An aspartate sits among the hydrophobic side chains of one helix in PqqD, the peptide chaperone of pyrroloquinoline quinone biosynthesis, here from Alphaproteobacteria. Our starting nanobody meets that aspartate with an arginine and two aromatic rings, while its CDR3 loop runs along a nearby target strand. All structures and binding outcomes here are computed, not measured in a lab.

Target sequence: MKDRILISEESVPKFSSHVKLEFNKQREQWVVLAPEKLMVPDETSVAILKFCDGKSTIRSIIDKLTAQYKAKREVISRDVTGLIQDLADKGFMVTVNEGQD

Starting nanobody: EVQLVESGGRLVRTGGSLRLSCAASGYIFGPPLMGWFRQAPGKEREVVAAISGSGGRTWYADSVKGRFTISRDNAKNTVYLQMNSLKPEDTAVYYCARGYISNYYGPDEDDFKYWGQGTQVTVSS

Numbering runs sequentially along each chain, with no antibody scheme. The aspartate is the target's D79, and its partners are the binder's R98, F29 and Y100. Each design makes one or more swaps in the binder and is compared with the reference, the best design so far.

## Design 1: N103D

In CDR3, N103 rests against the target's K37. Would ordering N103D give me a better binder than I have now?

Result: Yes, a better binder is predicted. D103 forms a salt bridge with that lysine, and binder G26 gains a backbone hydrogen bond to target R78. Adding a complementary charge with little change in size is the likely benefit. This becomes the reference.

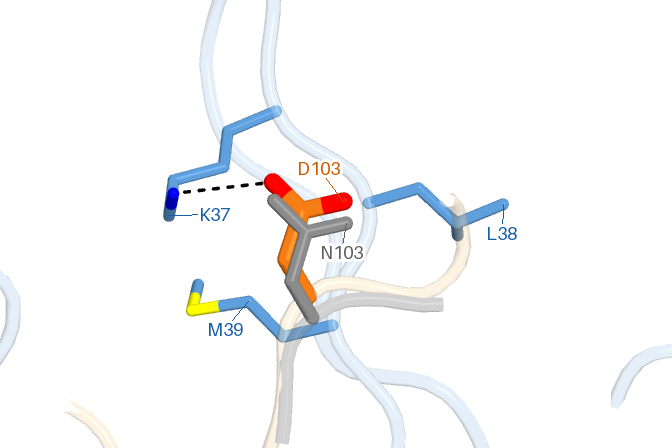
N103D beside target K37, L38 and M39, with the old side chain gray, the new one orange and target residues blue. Throughout, dashed lines are the polar contacts of just the one model drawn; the text counts only contacts that most of the models share.

## Design 2: Y27M

Y27, in CDR1, only grazes target V75 and R78. Where does Y27M land relative to the reference?

Result: On par, in the prediction. Methionine just brushes target R78, which suggests the ring contributes little here. The swap is not kept.

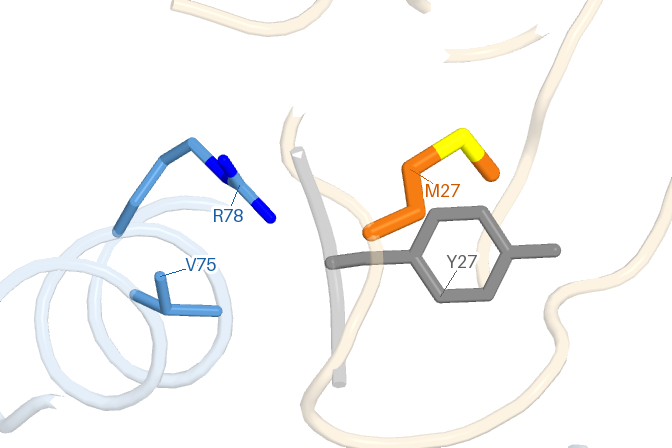
Y27M beside target V75 and R78.

## Design 3: S102A, P107N, D111W

In CDR3, S102 pairs backbone to backbone with target V40, P107 has no lasting contact, and D111 skims target K90. What happens to binding with S102A, P107N and D111W?

Result: It is predicted to go up. A102 keeps the backbone bond, N107 stays uninvolved, and W111 lies against target K37, M39 and K90. A large ring plausibly suits the methionine and the lysines' hydrocarbon stems, though no swap is tested alone. Binder L33 and Y100 lose hydrogen bonds, but all three swaps enter the reference.

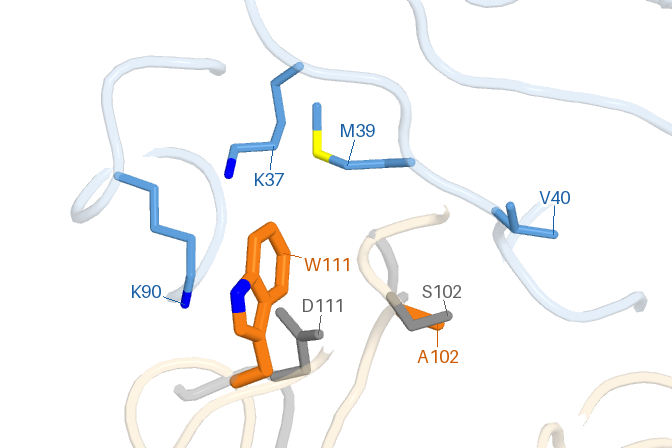
S102A and D111W with target K37, M39, V40 and K90.

## Design 4: F29N, Y100N

CDR1's F29 nestles among target T44, I48, Y69, I76 and D79, while CDR3's Y100 covers target D79, G82 and L83. Is pairing F29N with Y100N harmful or helpful to the complex?

Result: Very harmful, as modelled. No reliable bound arrangement emerges, so there are no new contacts to read. Two small amides probably cannot replace two rings on this largely hydrophobic surface. The reference stands.

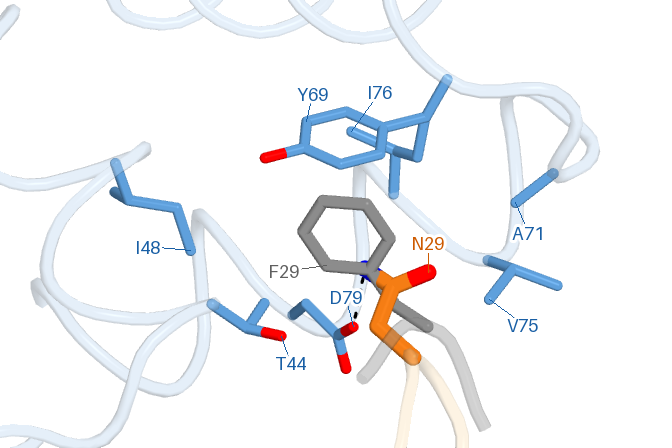
F29N with target T44, I48, Y69, I76 and D79.

## Design 5: F29M, A102V

F29 sits against the target's helices, and A102 holds the backbone of target V40. Would ordering F29M with A102V give me a better binder?

Result: No, the prediction is a far worse one. V102 keeps the backbone bond. M29 reaches target L65 but gives up I76 and D79, perhaps because a flexible chain cannot span the patch as a ring does. The valine may share the blame, and neither swap is kept.

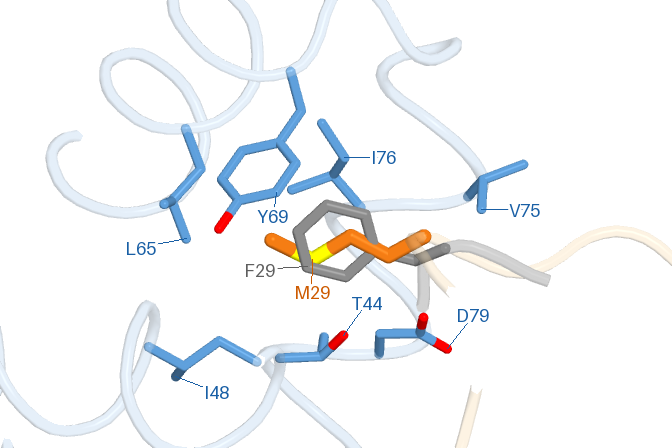
F29M with target T44, I48, L65, Y69, I76 and D79.

## Design 6: P32I, S54D, Y114W

P32 in CDR1 and S54 in CDR2 both graze target D42, and Y114 in CDR3 brushes target R78. Where does the P32I, S54D and Y114W variant land?

Result: Far below the reference, by computation. I32 and D54 still only skim target D42, and W114 has no stable contact. Putting one aspartate near another may cause repulsion, but such faint contacts hardly explain so large a drop. The reference is unchanged.

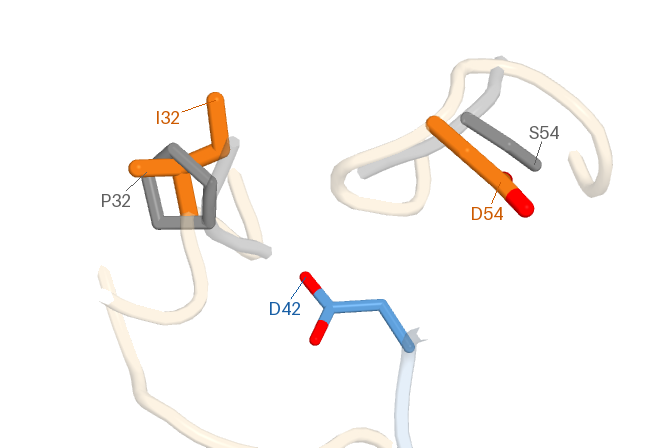
P32I and S54D beside target D42.

## Design 7: I28T, D103N, Y105D

CDR1's I28 lightly touches target V75, while in CDR3, D103 bridges to target K37 and Y105 leans on target L38. What happens to binding with I28T, D103N and Y105D?

Result: It is expected to fall sharply. T28 settles against target V75 and hydrogen-bonds to D79, but the salt bridge and position 105's packing disappear. Those losses probably outweigh the gain, in keeping with Design 1. All three swaps are dropped.

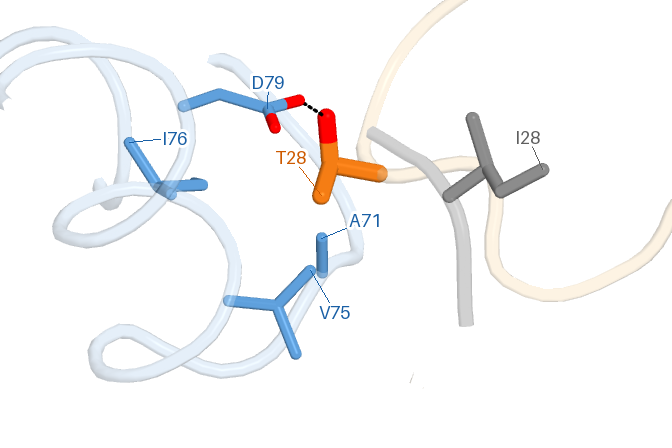
I28T with target A71, V75, I76 and D79.

## Design 8: Y100L, A102W, Y104K

Y100 covers target D79, G82 and L83, and A102 pairs with target V40. Further along CDR3, Y104 lies across target R27, L38 and V40. Are Y100L, A102W and Y104K together harmful or helpful?

Result: Very harmful in the prediction. W102 retains the backbone bond, but L100 packs only against target L83, and K104 brings a positive charge near target R27. Lost aromatic surface and repulsion are both plausible causes. None of these carries forward.

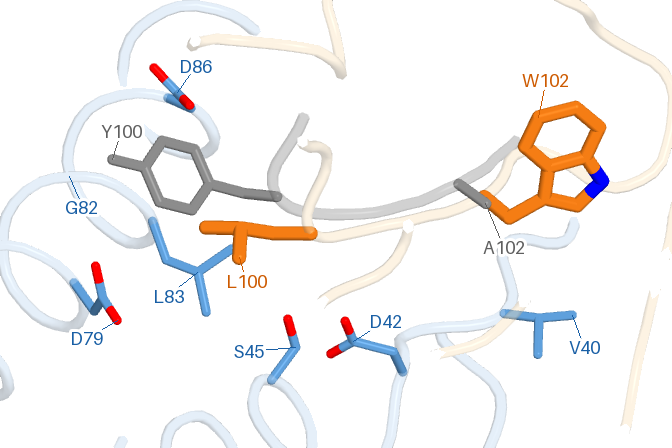
Y100L and A102W with target V40, D42, S45, D79 and L83.

## Design 9: F29L

F29 stretches from target T44, I48 and Y69 across to I76 and D79. Would ordering F29L alone give me a better binder?

Result: No, a far worse binder is predicted. Leucine keeps the first three contacts but, like methionine, misses target I76 and D79. Being hydrophobic seems insufficient without the ring's size and flat shape. F29 stays.

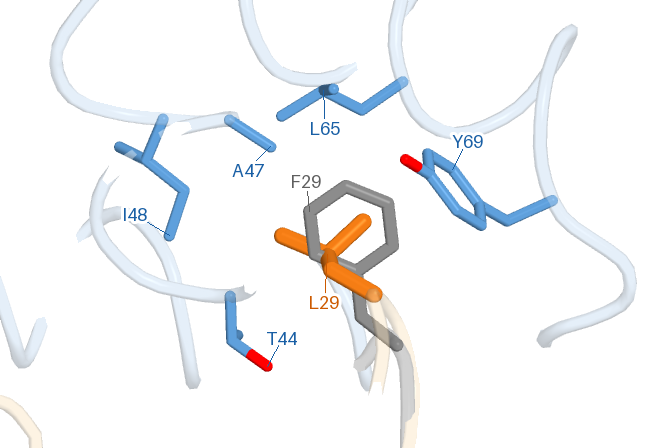
F29L, with the old binder laid onto the new pose, near target T44, I48, L65 and Y69.

## Design 10: G30S

G30, in CDR1, makes only glancing contact with target T44. Where does G30S land relative to the reference?

Result: About level, as computed. S30 hydrogen-bonds to target T44 and gains a backbone bond to D79, while binder Y100 loses its bond to target S45. The new bonds may merely replace others, including those to water. The reference keeps glycine.

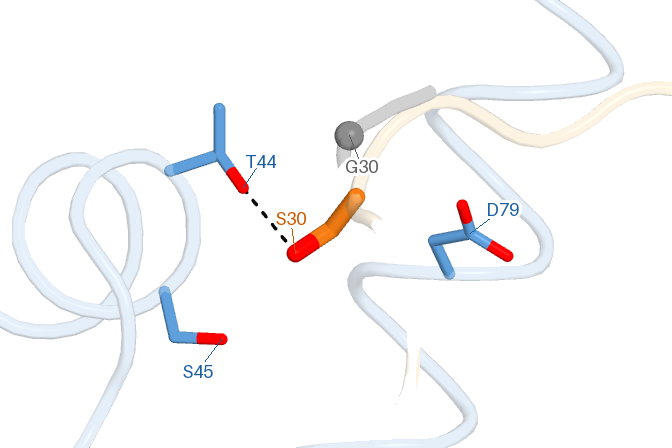
G30S with target T44, S45 and D79.

## Design 11: Y104H

Y104 hydrogen-bonds to target R27, rests on R27, L38 and V40, and pairs with L38's backbone. What happens to binding in the Y104H variant?

Result: It is predicted to drop steeply. Histidine holds on to target L38 but loses R27 and V40, and the neighbouring bridge from binder D103 to target K37 breaks. The smaller, more polar ring apparently cannot cover this surface. Y104 stays.

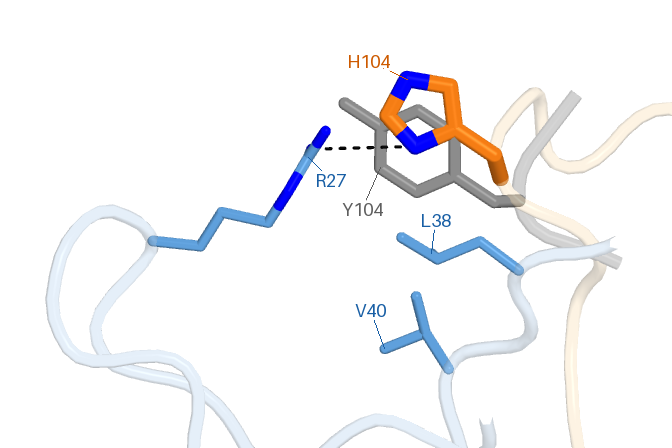
Y104H with target R27, L38 and V40.

## Design 12: P32G, Y100I, I101A

P32 skims target D42, Y100 covers target D79, G82 and L83, and CDR3's I101 tucks against target M39, P41 and L87. Is combining P32G, Y100I and I101A harmful or helpful?

Result: Very harmful to the modelled complex. I100 trades target D79 and G82 for D86, A101 falls short of target L87, and binder R98 loses its salt bridge. Thinner central packing is a likely cause, and glycine may also loosen CDR1. The reference holds.

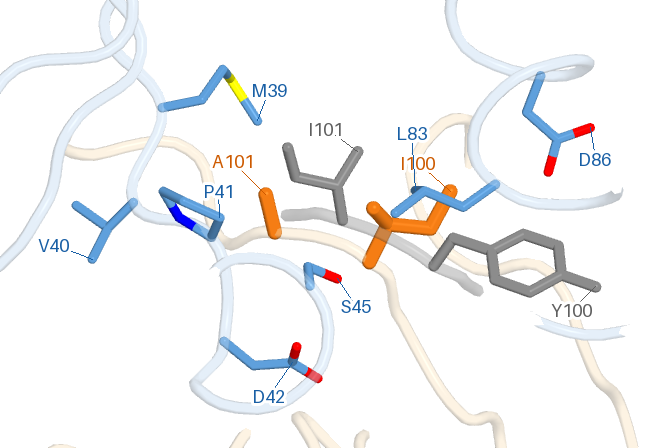
Y100I and I101A with target M39, P41, D42, L83 and D86.

## Design 13: L33T

In the reference, CDR1's L33 scarcely meets target D42. Would ordering L33T give me a better binder?

Result: No, it is computed to be far worse, even though T33 makes both side-chain and backbone hydrogen bonds to target D42. Binder K113 slips off target D86, but the contacts offer no clear explanation. Leucine may support the nanobody's own loops, and it stays.

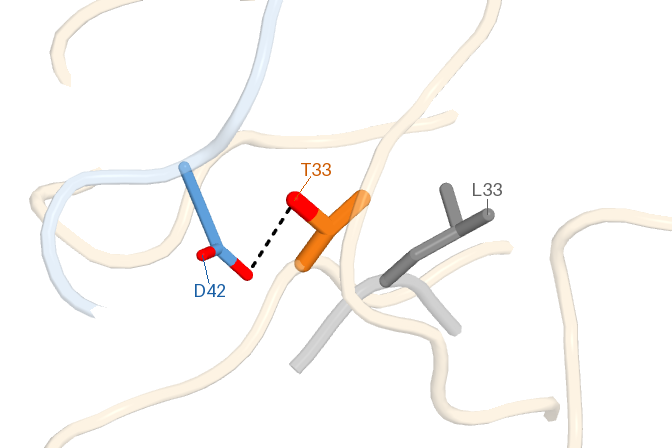
L33T beside target D42.

## Design 14: Y27M, P32S

Y27 brushes target V75 and R78, and P32 grazes target D42. Where does Y27M with P32S land relative to the reference?

Result: Above it, in the prediction. M27 settles onto target V75 with a backbone hydrogen bond to R78. S32 stays peripheral, but binder L33 regains its backbone bond to target D42. Since Y27M alone is neutral in Design 2, serine may help CDR1 reseat, although the reference has also changed in between. Both swaps join the reference.

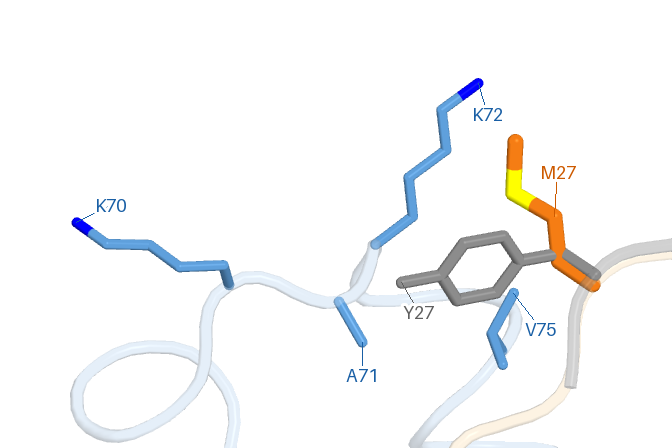
Y27M with target K70, A71, K72 and V75.

## Design 15: S32K, G53E

S32 lies at the edge of target D42, with which CDR2's G53 makes a backbone hydrogen bond. What happens to binding with S32K and G53E?

Result: It is expected to go down a long way. K32 engages target D42, but E53 loses the backbone bond and sits near target E43. Binder R98 also loses its salt bridge. An extra acid probably suits this acidic stretch poorly, though the swaps are not separated. Neither is kept.

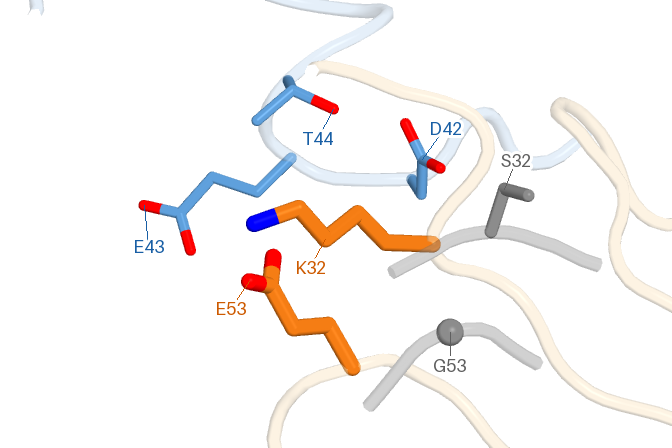
S32K and G53E with target D42, E43 and T44.

## Design 16: G30F, Y104N

G30 skims target T44 and D79, while Y104 spreads over target R27, L38 and V40. Is G30F with Y104N harmful or helpful?

Result: Very harmful, as predicted. F30 contacts target T44, I48 and D79, but binder F29 loses I48, hinting at crowding. N104 hydrogen-bonds to target R27 and L38 without tyrosine's packing, and binder D103's salt bridge breaks, echoing Y104H. The reference stands.

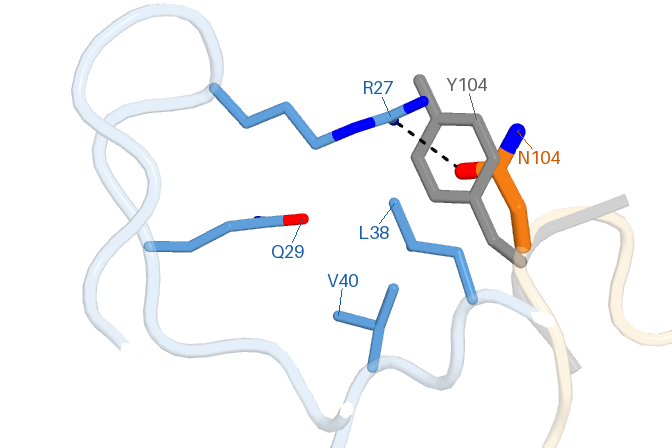
Y104N with target R27, Q29, L38 and V40.

## Design 17: G53Y, I101F, Y104R

G53 bonds to target D42, I101 sits among target M39, P41, L83 and L87, and Y104 covers target R27, L38 and V40. Would ordering G53Y, I101F and Y104R give me a better binder?

Result: No, a worse one is predicted. F101 adds target V40 and L49, but Y53 loses the backbone bond and R104 merely grazes target L38. Binder R98 and Y100 also lose contacts with target D79. The extra packing may offset some damage, but none of the swaps is kept.

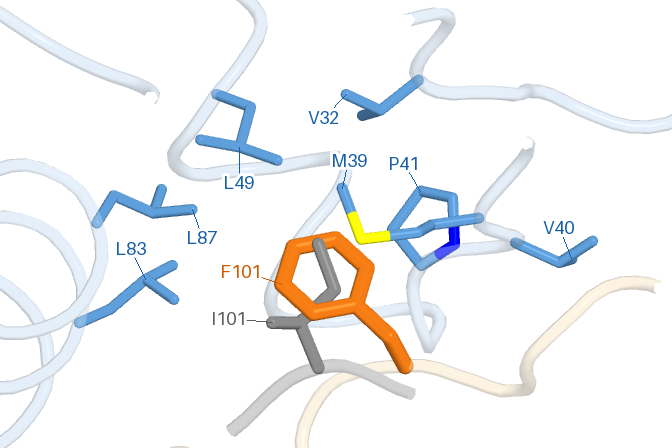
I101F with target M39, V40, P41, L49, L83 and L87.

## What PqqD wants from a binder

Design 14 is the best overall. It carries Y27M, P32S, S102A, N103D, P107N and D111W, and is predicted to be far better than the start, with a confidently modelled interface.

Final nanobody: EVQLVESGGRLVRTGGSLRLSCAASGMIFGPSLMGWFRQAPGKEREVVAAISGSGGRTWYADSVKGRFTISRDNAKNTVYLQMNSLKPEDTAVYYCARGYIADYYGNDEDWFKYWGQGTQVTVSS

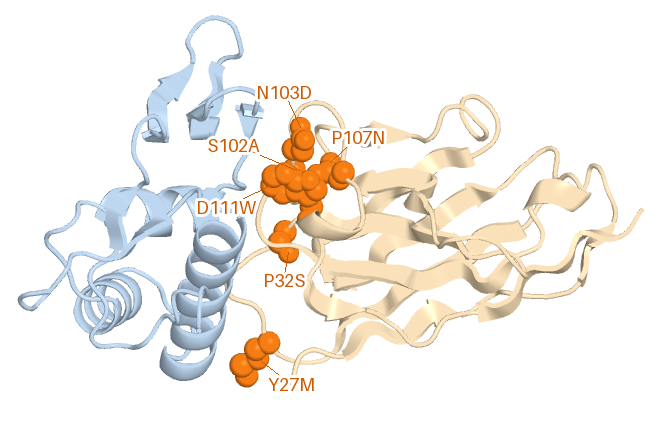
The final complex, with the target pale blue, the binder pale orange and side chains that differ from the start as orange spheres.

The predictions most clearly favor two aromatic anchors on the binder: phenylalanine at 29, spanning the target's helices, and tyrosine at 104, across target R27, L38 and V40. Between them, binder Y100 and I101 supply bulky packing around target L83, and R98 pairs with target D79, though none of these three is tested alone.

Along the target's strand, the predictions favor an acid at binder position 103, facing target K37. The best design also has a small residue at 102, bonding through its backbone, and a tryptophan at 111 against target K37, M39 and K90. In CDR1, the favored choices are M27 with S32, and leucine retained at 33.

They argue against shrinking the aromatic anchors and, more tentatively, against acids near target D42 and E43 or positive charges near target R27. Extra hydrogen bonds alone are no reason to expect a better binder, especially when they cost hydrophobic packing.